The target is an ABM domain-containing protein from Vibrionaceae: MENVIEIVQFKLKEGTDTAQFLADSEATLSFITKSEGFLYRSLSLNEETLQWTDVTYWKTMENAKAAFDDFMKHEQAQQMVSHIEENSVVMSHGVVKMDAMSKCT

The starting binder is an antibody Fv: VH: QVQLVQSGAEVKKPGASVKVSCKAFGYTFTLFHMHWVRQAPGQGLEWVGWIKPKDGETNYAQKFQGRVTMTRDTSISTAYMELSRLRSDDTAVYYCARRILLFGIFDIWGQGTMVTVSS VL: DIQMTQSPSSVSASVGDRVTIACRASESINNNLNWYQQRPGKAPQLLIYAVSSSKSGVPSRFSGSGSGTDFTLTINSLQPEDFATYYCQQHRGGLLTFGGGTKLEIK

Modelled complex:
Amino acid sequence: MENVIEIVQFKLKEGTDTAQFLADSEATLSFITKSEGFLYRSLSLNEETLQWTDVTYWKTMENAKAAFDDFMKHEQAQQMVSHIEENSVVMSHGVVKMDAMSKCT
Amino acid sequence: QVQLVQSGAEVKKPGASVKVSCKAFGYTFTLFHMHWVRQAPGQGLEWVGWIKPKDGETNYAQKFQGRVTMTRDTSISTAYMELSRLRSDDTAVYYCARRILLFGIFDIWGQGTMVTVSS
Amino acid sequence: DIQMTQSPSSVSASVGDRVTIACRASESINNNLNWYQQRPGKAPQLLIYAVSSSKSGVPSRFSGSGSGTDFTLTINSLQPEDFATYYCQQHRGGLLTFGGGTKLEIK
Repeated sequence: MENVIEIVQFKLKEGTDTAQFLADSEATLSFITKSEGFLYRSLSLNEETLQWTDVTYWKTMENAKAAFDDFMKHEQAQQMVSHIEENSVVMSHGVVKMDAMSKCT
Repeated sequence: QVQLVQSGAEVKKPGASVKVSCKAFGYTFTLFHMHWVRQAPGQGLEWVGWIKPKDGETNYAQKFQGRVTMTRDTSISTAYMELSRLRSDDTAVYYCARRILLFGIFDIWGQGTMVTVSS
Repeated sequence: DIQMTQSPSSVSASVGDRVTIACRASESINNNLNWYQQRPGKAPQLLIYAVSSSKSGVPSRFSGSGSGTDFTLTINSLQPEDFATYYCQQHRGGLLTFGGGTKLEIK
């Protein structure tokens, strides 16, 4: 079993309300977290370059592909993506070879 | 379930105009962009232009600028493409295609409308 | 406008063969390239987006590669259903251009 990371990087359209973009992004969790094989998601911003990075972890590559195909068809996802500068999007995948998680609570 | 249904075949004479319709079913029409692509018999795909159904903004390929007009009626979820001053080399199947807002993907295509221009 | 040059224009091959189709952009399009399959009398269907990402349900024998200006679609071990016309499509800058197409025929 090999977990997979999916990395999507992008910039927002000039003048985008960041709070609205975050709200629209959070709305997509309603279906993403229920997708087969979903493990983890984080959305981060490099405040110096204004580049956003959306990282998701999946149990298999097939899970990641199916989830992304489904994501693109969801109207909540189209709402999120409407904020994104179309030509700035870069997507890649990696096979997880090592991971660690904090055991604190 | 999600589909695009286009108007029927048209036969036109040179100099006339044609207006092709594309009705959307099973999705929120204003959340996706609509593109038009044509294919002459035995030829490749040629992009004509797009319309954003939400606000009506359009962009046309240079080749069609001045002859094509794309419109929509959001109350019936229908996009239109009108091509004027038709010539015989405008004979083609005209497709509407839904573009999702990521990666420039056409995920749903209409069945195509054959437009024949002959004297 | 960005021009897309696709080669070859046609190829004759047998079931089980490996086929490579090339697409070249007149200027860098980064990773803004998709591949479509069109069967006779049907609308095109997406195979690969973002150069190398397969649409769900596309057989693993289809793969895409390349960057910048030079892109390749590879079909390993052709099956009878793969005989169709293939198009590349760029989408940089909000204007779209298709390659001229590659017709894949049974030898």

The site is mostly helical. Target Phe68, Met72, Val81, Val89 and Met91 offer a hydrophobic patch, accompanied by polar Asp69, Lys73, Glu75, Gln78, Glu86 and Asn87. The binder covers the patch with CDR-H3 and light-chain Tyr49, while CDR-H1 meets target Glu75 and Gln78. Numbering runs sequentially along each chain, without an antibody scheme.

Each effect comes from comparing modelled interfaces, so structures and outcomes alike are computed, not measured. Every variant is built on the best design so far, called the baseline.

What is the net effect on binding of light-chain Y49F and R92S? Essentially none is predicted, so the baseline stays. Light-chain Phe49 rests against target Phe68 and Met91 just as the tyrosine does, suggesting that the ring does most of the work at this framework position. In CDR-L3, residue 92 only grazes target Asn87 as either arginine or serine.

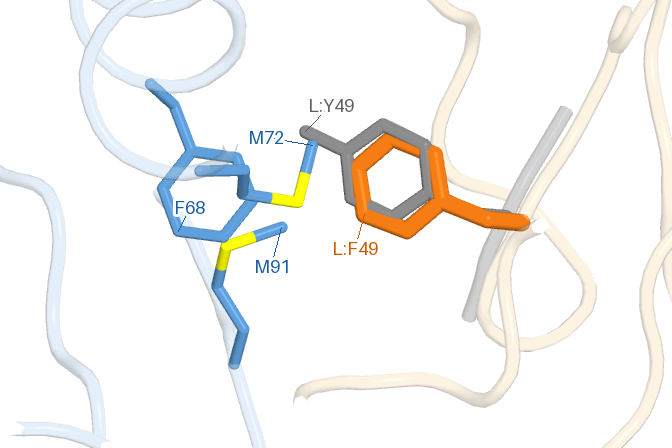
Light-chain Y49F beside target Phe68, Met72 and Met91, with the old side chain gray, the new one orange and target residues blue. Dashes in these pictures mark polar contacts in a single prediction; the text counts only contacts that most of the models share.

What do heavy-chain G104P and D107N do to affinity? They lower it sharply in the prediction. In the baseline, these CDR-H3 residues merely brush target Glu86 and Lys73, respectively. The variant cannot be placed reliably on the target, so contacts offer no explanation. Proline may forbid a backbone shape that glycine allows, though the lost charge could also matter.

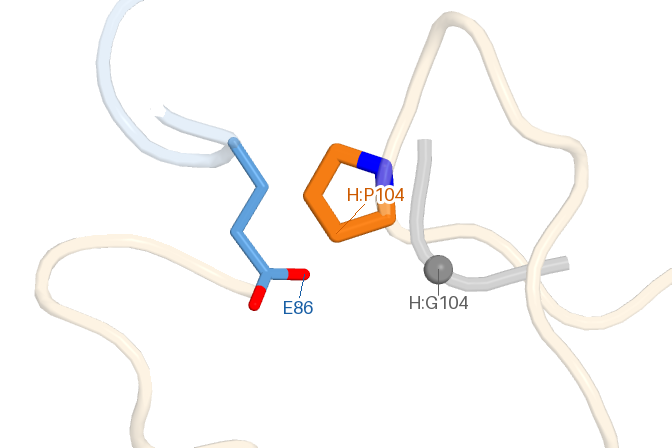
Heavy-chain G104P beside target Glu86.

Do heavy-chain I100L and light-chain K55Q make the binder stickier? Yes, it is predicted to be stickier, and this becomes the baseline. Heavy-chain Ile100 contacts target Met72, whereas leucine, branching farther from the backbone, also reaches Lys73. Heavy-chain Phe32 and Phe103 gain packing against target Glu75 and Met72, respectively. Light-chain Gln55 hardly meets target Asp69 and Lys73, but removing a positive charge near that lysine may help.

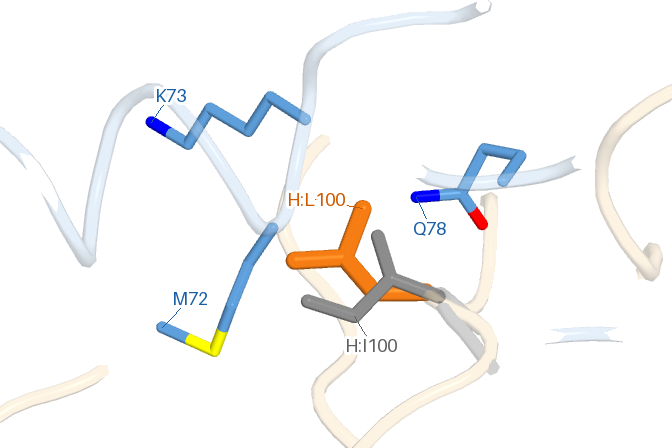
Heavy-chain I100L with target Met72, Lys73 and Gln78.

Is the variant with heavy-chain F32Y and R99Q plus light-chain G93N a downgrade? Yes, a predicted downgrade. Heavy-chain Tyr32 keeps the ring's packing and adds a hydrogen bond to the backbone of target Lys73. However, neutral heavy-chain Gln99 loses arginine's salt bridge to target Glu86, and light-chain Asn93 loses glycine's backbone hydrogen bond to target Asn87. Those losses plausibly outweigh the gain.

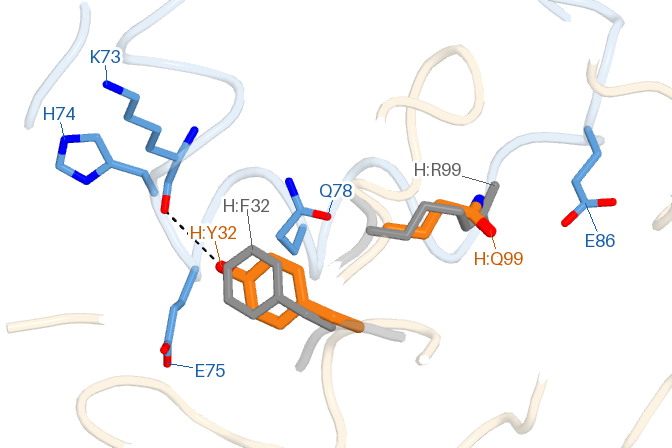
Heavy-chain F32Y and R99Q with target Lys73, Glu75, Gln78 and Glu86.

With heavy-chain L102W and G104Y, is binding tightened or loosened? Greatly loosened, by the look of the prediction. Heavy-chain Leu102 sits against target Met72, Val81 and Val89, and tryptophan extends that reach to Val8, Phe68, Phe71 and Ile84. Heavy-chain Tyr104 hydrogen-bonds to target Glu86 in place of glycine's backbone bond. The richer contacts do not explain the loss; perhaps the bulky rings strain the loop.

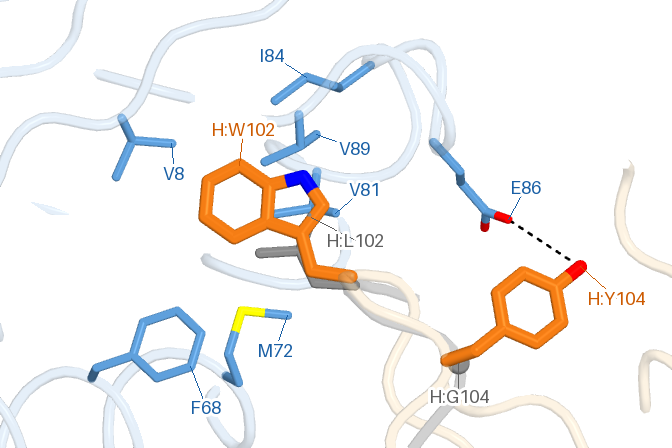
Heavy-chain L102W and G104Y among target Phe68, Met72, Val81, Glu86 and Val89.

What is the net effect of heavy-chain L102Q and light-chain S54Q? A large loss in predicted binding. Heavy-chain Gln102 keeps target Val81 but gives up Met72 and Val89, as might be expected of a polar amide on a greasy surface. Heavy-chain Leu100 also leaves target Lys73. Light-chain residue 54 just trades a faint contact with target Lys65 for one with Asp69.

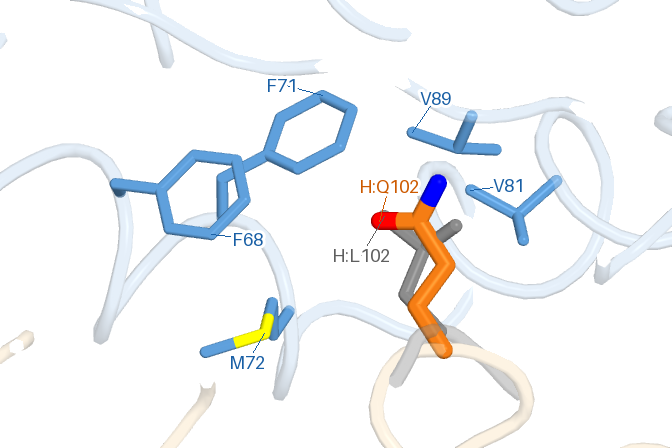
Heavy-chain L102Q with target Met72, Val81 and Val89.

What happens to affinity with heavy-chain F32E and F103I plus light-chain S56F? Predicted affinity falls steeply, and no dependable binding arrangement emerges. In the baseline, heavy-chain Phe32 lies against target Glu75 and Gln78, heavy-chain Phe103 covers target Phe68, Met72 and Val89, and light-chain Ser56 bonds through its backbone to target Asp69. Charge repulsion, lost aromatic packing and crowding are the respective suspects, but they cannot be separated.

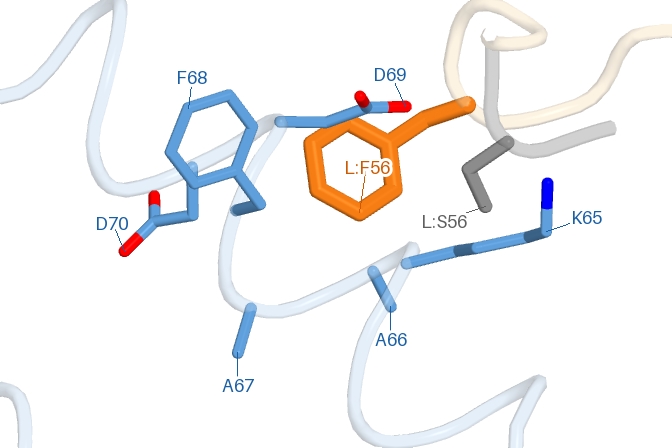
Light-chain S56F, laid onto the earlier design's pose, near target Lys65, Phe68 and Asp69.

Do light-chain S54N and S56E make the binder stickier? No, it is modelled as less sticky. In CDR-L2, Glu56 retains serine's backbone hydrogen bond to target Asp69 but brings a negative charge close to that acid, a likely penalty. Light-chain residue 54 stays peripheral, while light-chain Tyr49 gains a hydrogen bond to target Asp69 and loses its packing against Met91.

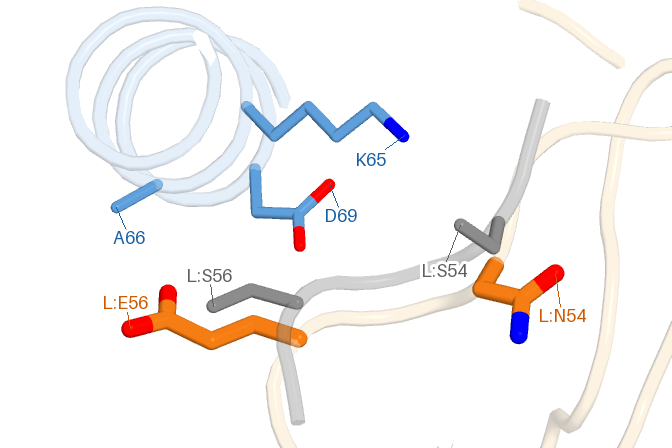
Light-chain S56E and S54N near target Lys65, Ala66 and Asp69.

Should heavy-chain Y27N with T28K count as a downgrade? Yes, a severe one in the prediction. In CDR-H1, Thr28 hydrogen-bonds to target Glu75 through both backbone and side chain. Lysine keeps the backbone bond and leans on the glutamate, yet forms no salt bridge. Heavy-chain Phe32, Leu100 and Phe103 all shed contacts too. Heavy-chain residue 27 scarcely meets the target either way, although its tyrosine may support the loop's shape.

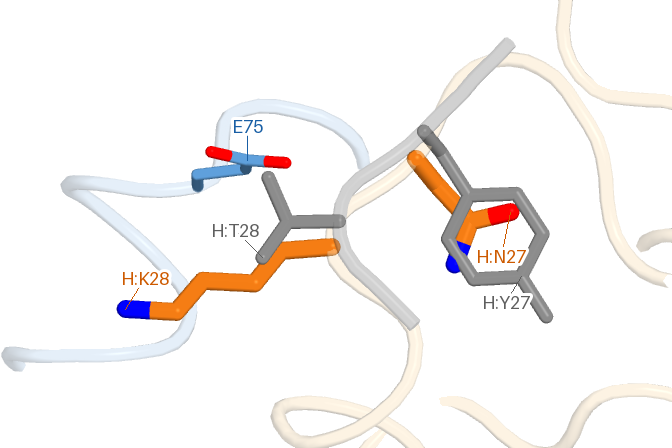
Heavy-chain T28K and Y27N beside target Glu75.

Do heavy-chain F32Y and L100P with light-chain Q55A tighten or loosen binding? They are predicted to loosen it greatly. Heavy-chain Pro100 gives up leucine's packing against target Met72 and Lys73, and may distort CDR-H3, since neighbouring Leu101 stops packing against target Gln78. Heavy-chain Tyr32 bonds to the backbone of target Met72 but leaves Glu75, and light-chain Ala55 makes no lasting contact.

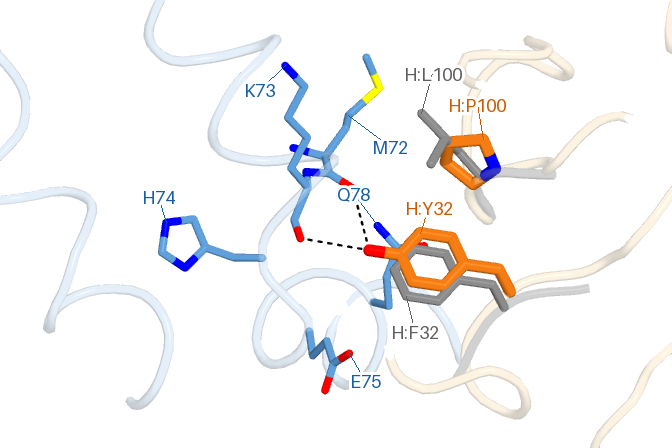
Heavy-chain F32Y and L100P with target Met72, Lys73, Glu75 and Gln78.

What is the net effect of heavy-chain L100I and L102V? A net loss in computed binding. Returning to isoleucine removes the contact with target Lys73, and the packing gained earlier by heavy-chain Phe32 and Phe103 disappears. The shorter heavy-chain Val102 holds target Met72 and Val89 but misses Val81. Leucine's reach seems useful at both positions.

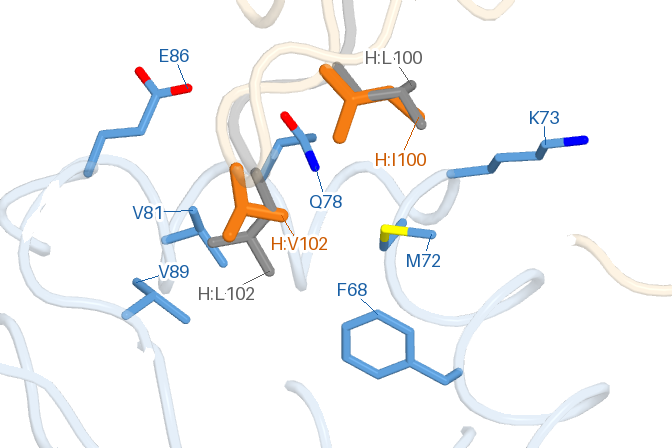
Heavy-chain L102V and L100I with target Met72, Lys73, Val81 and Val89.

What do light-chain S53N and R92Q do to affinity? They raise predicted affinity, and both join the baseline. Light-chain Ser53 only skims target Met91, whereas the longer asparagine settles against it. Light-chain residue 92 stays marginal to target Asn87, and heavy-chain Leu101 loses its backbone hydrogen bond to target Gln78. The added packing is a plausible source of the gain, though neither edit is tested alone.

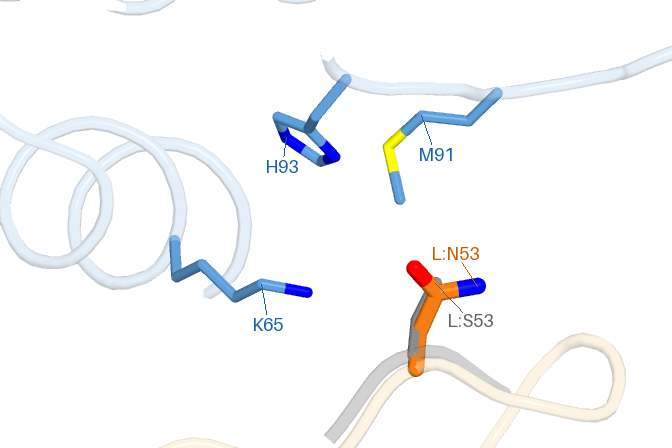
Light-chain S53N near target Lys65, Met91 and His93.

Do heavy-chain F32Y and R99K with light-chain H91Y make the binder stickier? Yes, stickier as modelled, and all three enter the baseline. Heavy-chain Tyr32 again adds a hydrogen bond to the backbone of target Lys73, and this time heavy-chain Lys99 preserves the salt bridge to target Glu86. Light-chain Tyr91, like the histidine, makes little direct contact. Meanwhile, heavy-chain Phe103 gains a backbone bond to target Glu86, and light-chain Asn32 and Gln92 engage target Asn87, suggesting a better fit along this polar stretch.

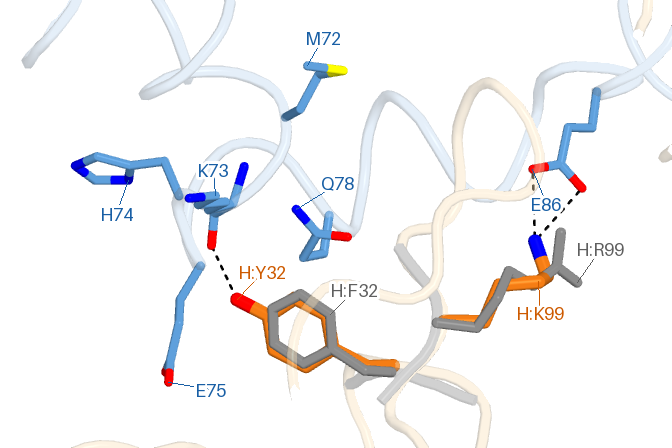
Heavy-chain F32Y and R99K with target Lys73, Glu75, Gln78 and Glu86.

Is heavy-chain G104K with light-chain Y49F a downgrade? Yes, a large predicted one. Heavy-chain Lys104 forms a salt bridge to target Glu86, but that acid loses its bridge to heavy-chain Lys99 and its bonds to the CDR-H3 backbone at 103 and 104. Light-chain Phe49 keeps the ring's contacts, though light-chain Asn53 leaves target Met91. Since Y49F appears earlier in a neutral variant, replacing the glycine is the likelier cause.

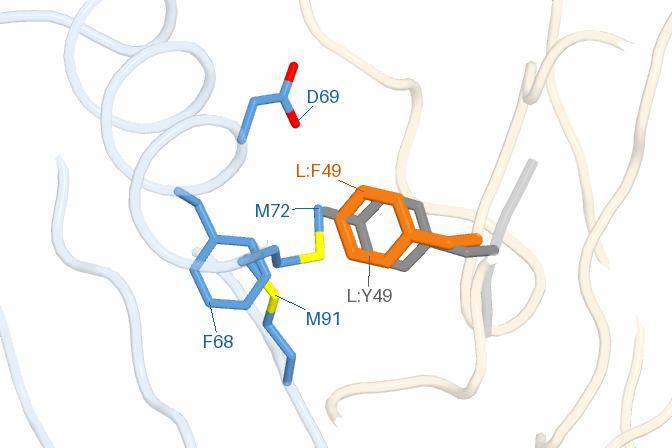
Light-chain Y49F with target Phe68, Asp69, Met72 and Met91.

With heavy-chain L101R and light-chain N30R and Q55A, is binding tightened or loosened? Loosened, the prediction suggests. Heavy-chain Arg101 keeps leucine's contacts with target Val81 and Ser82 and adds Gln78, but may be repelled by nearby target Lys13. Light-chain Arg30 gains a hydrogen bond to the backbone of target Asn87. Light-chain Ala55 loses glutamine's faint contacts, and neighbouring Ser56 loses its backbone bond to target Asp69.

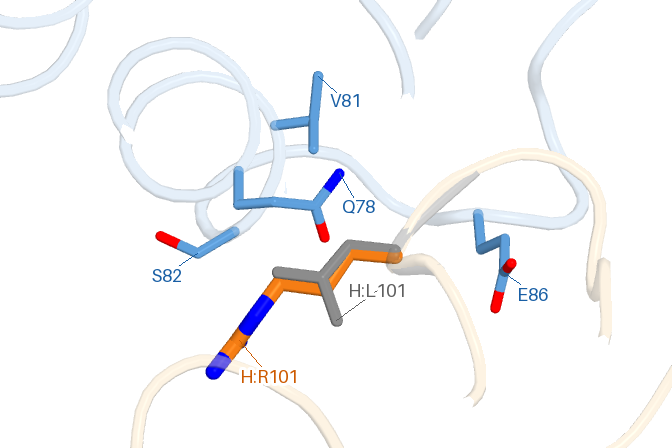
Heavy-chain L101R with target Gln78, Val81, Ser82 and Glu86.

What is the net effect of heavy-chain Y32G and F103Y? A large loss in predicted binding. Glycine removes the CDR-H1 ring's packing against target Glu75 and Gln78, along with the hydrogen bond to Lys73. Heavy-chain Tyr103 holds target Phe68 and Val89 but loses Met72 and the backbone bond to Glu86. Its hydroxyl may suit the hydrophobic patch poorly, though either edit could dominate.

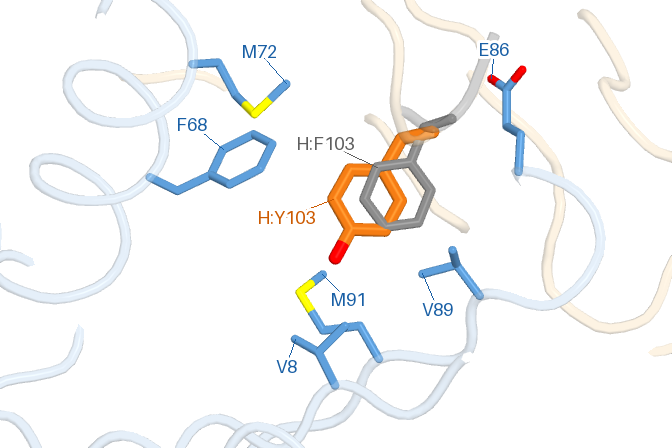
Heavy-chain F103Y among target Phe68, Met72, Glu86 and Val89.

The best design overall carries heavy-chain F32Y, R99K and I100L with light-chain S53N, K55Q, H91Y and R92Q, and is predicted to bind far better than the start: VH: QVQLVQSGAEVKKPGASVKVSCKAFGYTFTLYHMHWVRQAPGQGLEWVGWIKPKDGETNYAQKFQGRVTMTRDTSISTAYMELSRLRSDDTAVYYCARKLLLFGIFDIWGQGTMVTVSS VL: DIQMTQSPSSVSASVGDRVTIACRASESINNNLNWYQQRPGKAPQLLIYAVSNSQSGVPSRFSGSGSGTDFTLTINSLQPEDFATYYCQQYQGGLLTFGGGTKLEIK

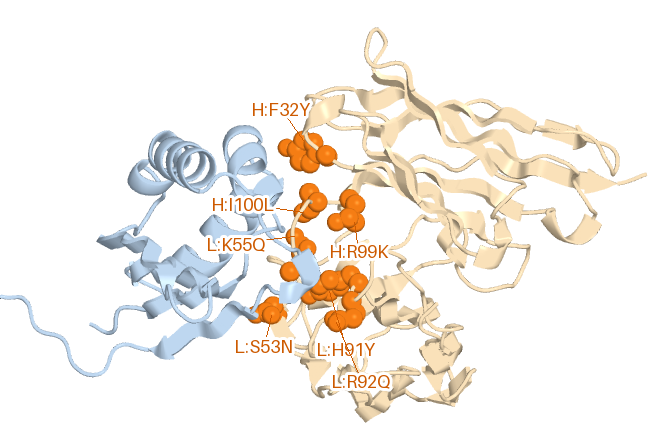
The final complex, with the target pale blue, the binder pale orange and side chains that differ from the start as orange spheres.

So what does this target want? Because the edits come in groups, preferences at single positions are inferences. The predictions favor a hydrophobic CDR-H3, with leucines at 100 to 102, Phe103 and Ile105 covering the surface around target Phe68, Met72, Val81 and Val89. An aromatic ring at light-chain 49 and asparagine at light-chain 53 extend that coverage to target Met91.

Around this core, they favor well-placed polar partners: heavy-chain Thr28 and Tyr32 for target Glu75 and the Lys73 backbone, a positive charge at heavy-chain 99 and glycine at 104 for target Glu86, light-chain Ser56 for target Asp69, and light-chain Asn32 and Gln92 for target Asn87.

They disfavor proline at heavy-chain 100 or 104, bulky replacements for heavy-chain Gly104, a larger, smaller or polar substitute for heavy-chain Leu102, and like charges near target Asp69 or Lys13. Above all, they favor modest edits that preserve the existing packing and the bonds to target Glu86 over edits that simply add contacts.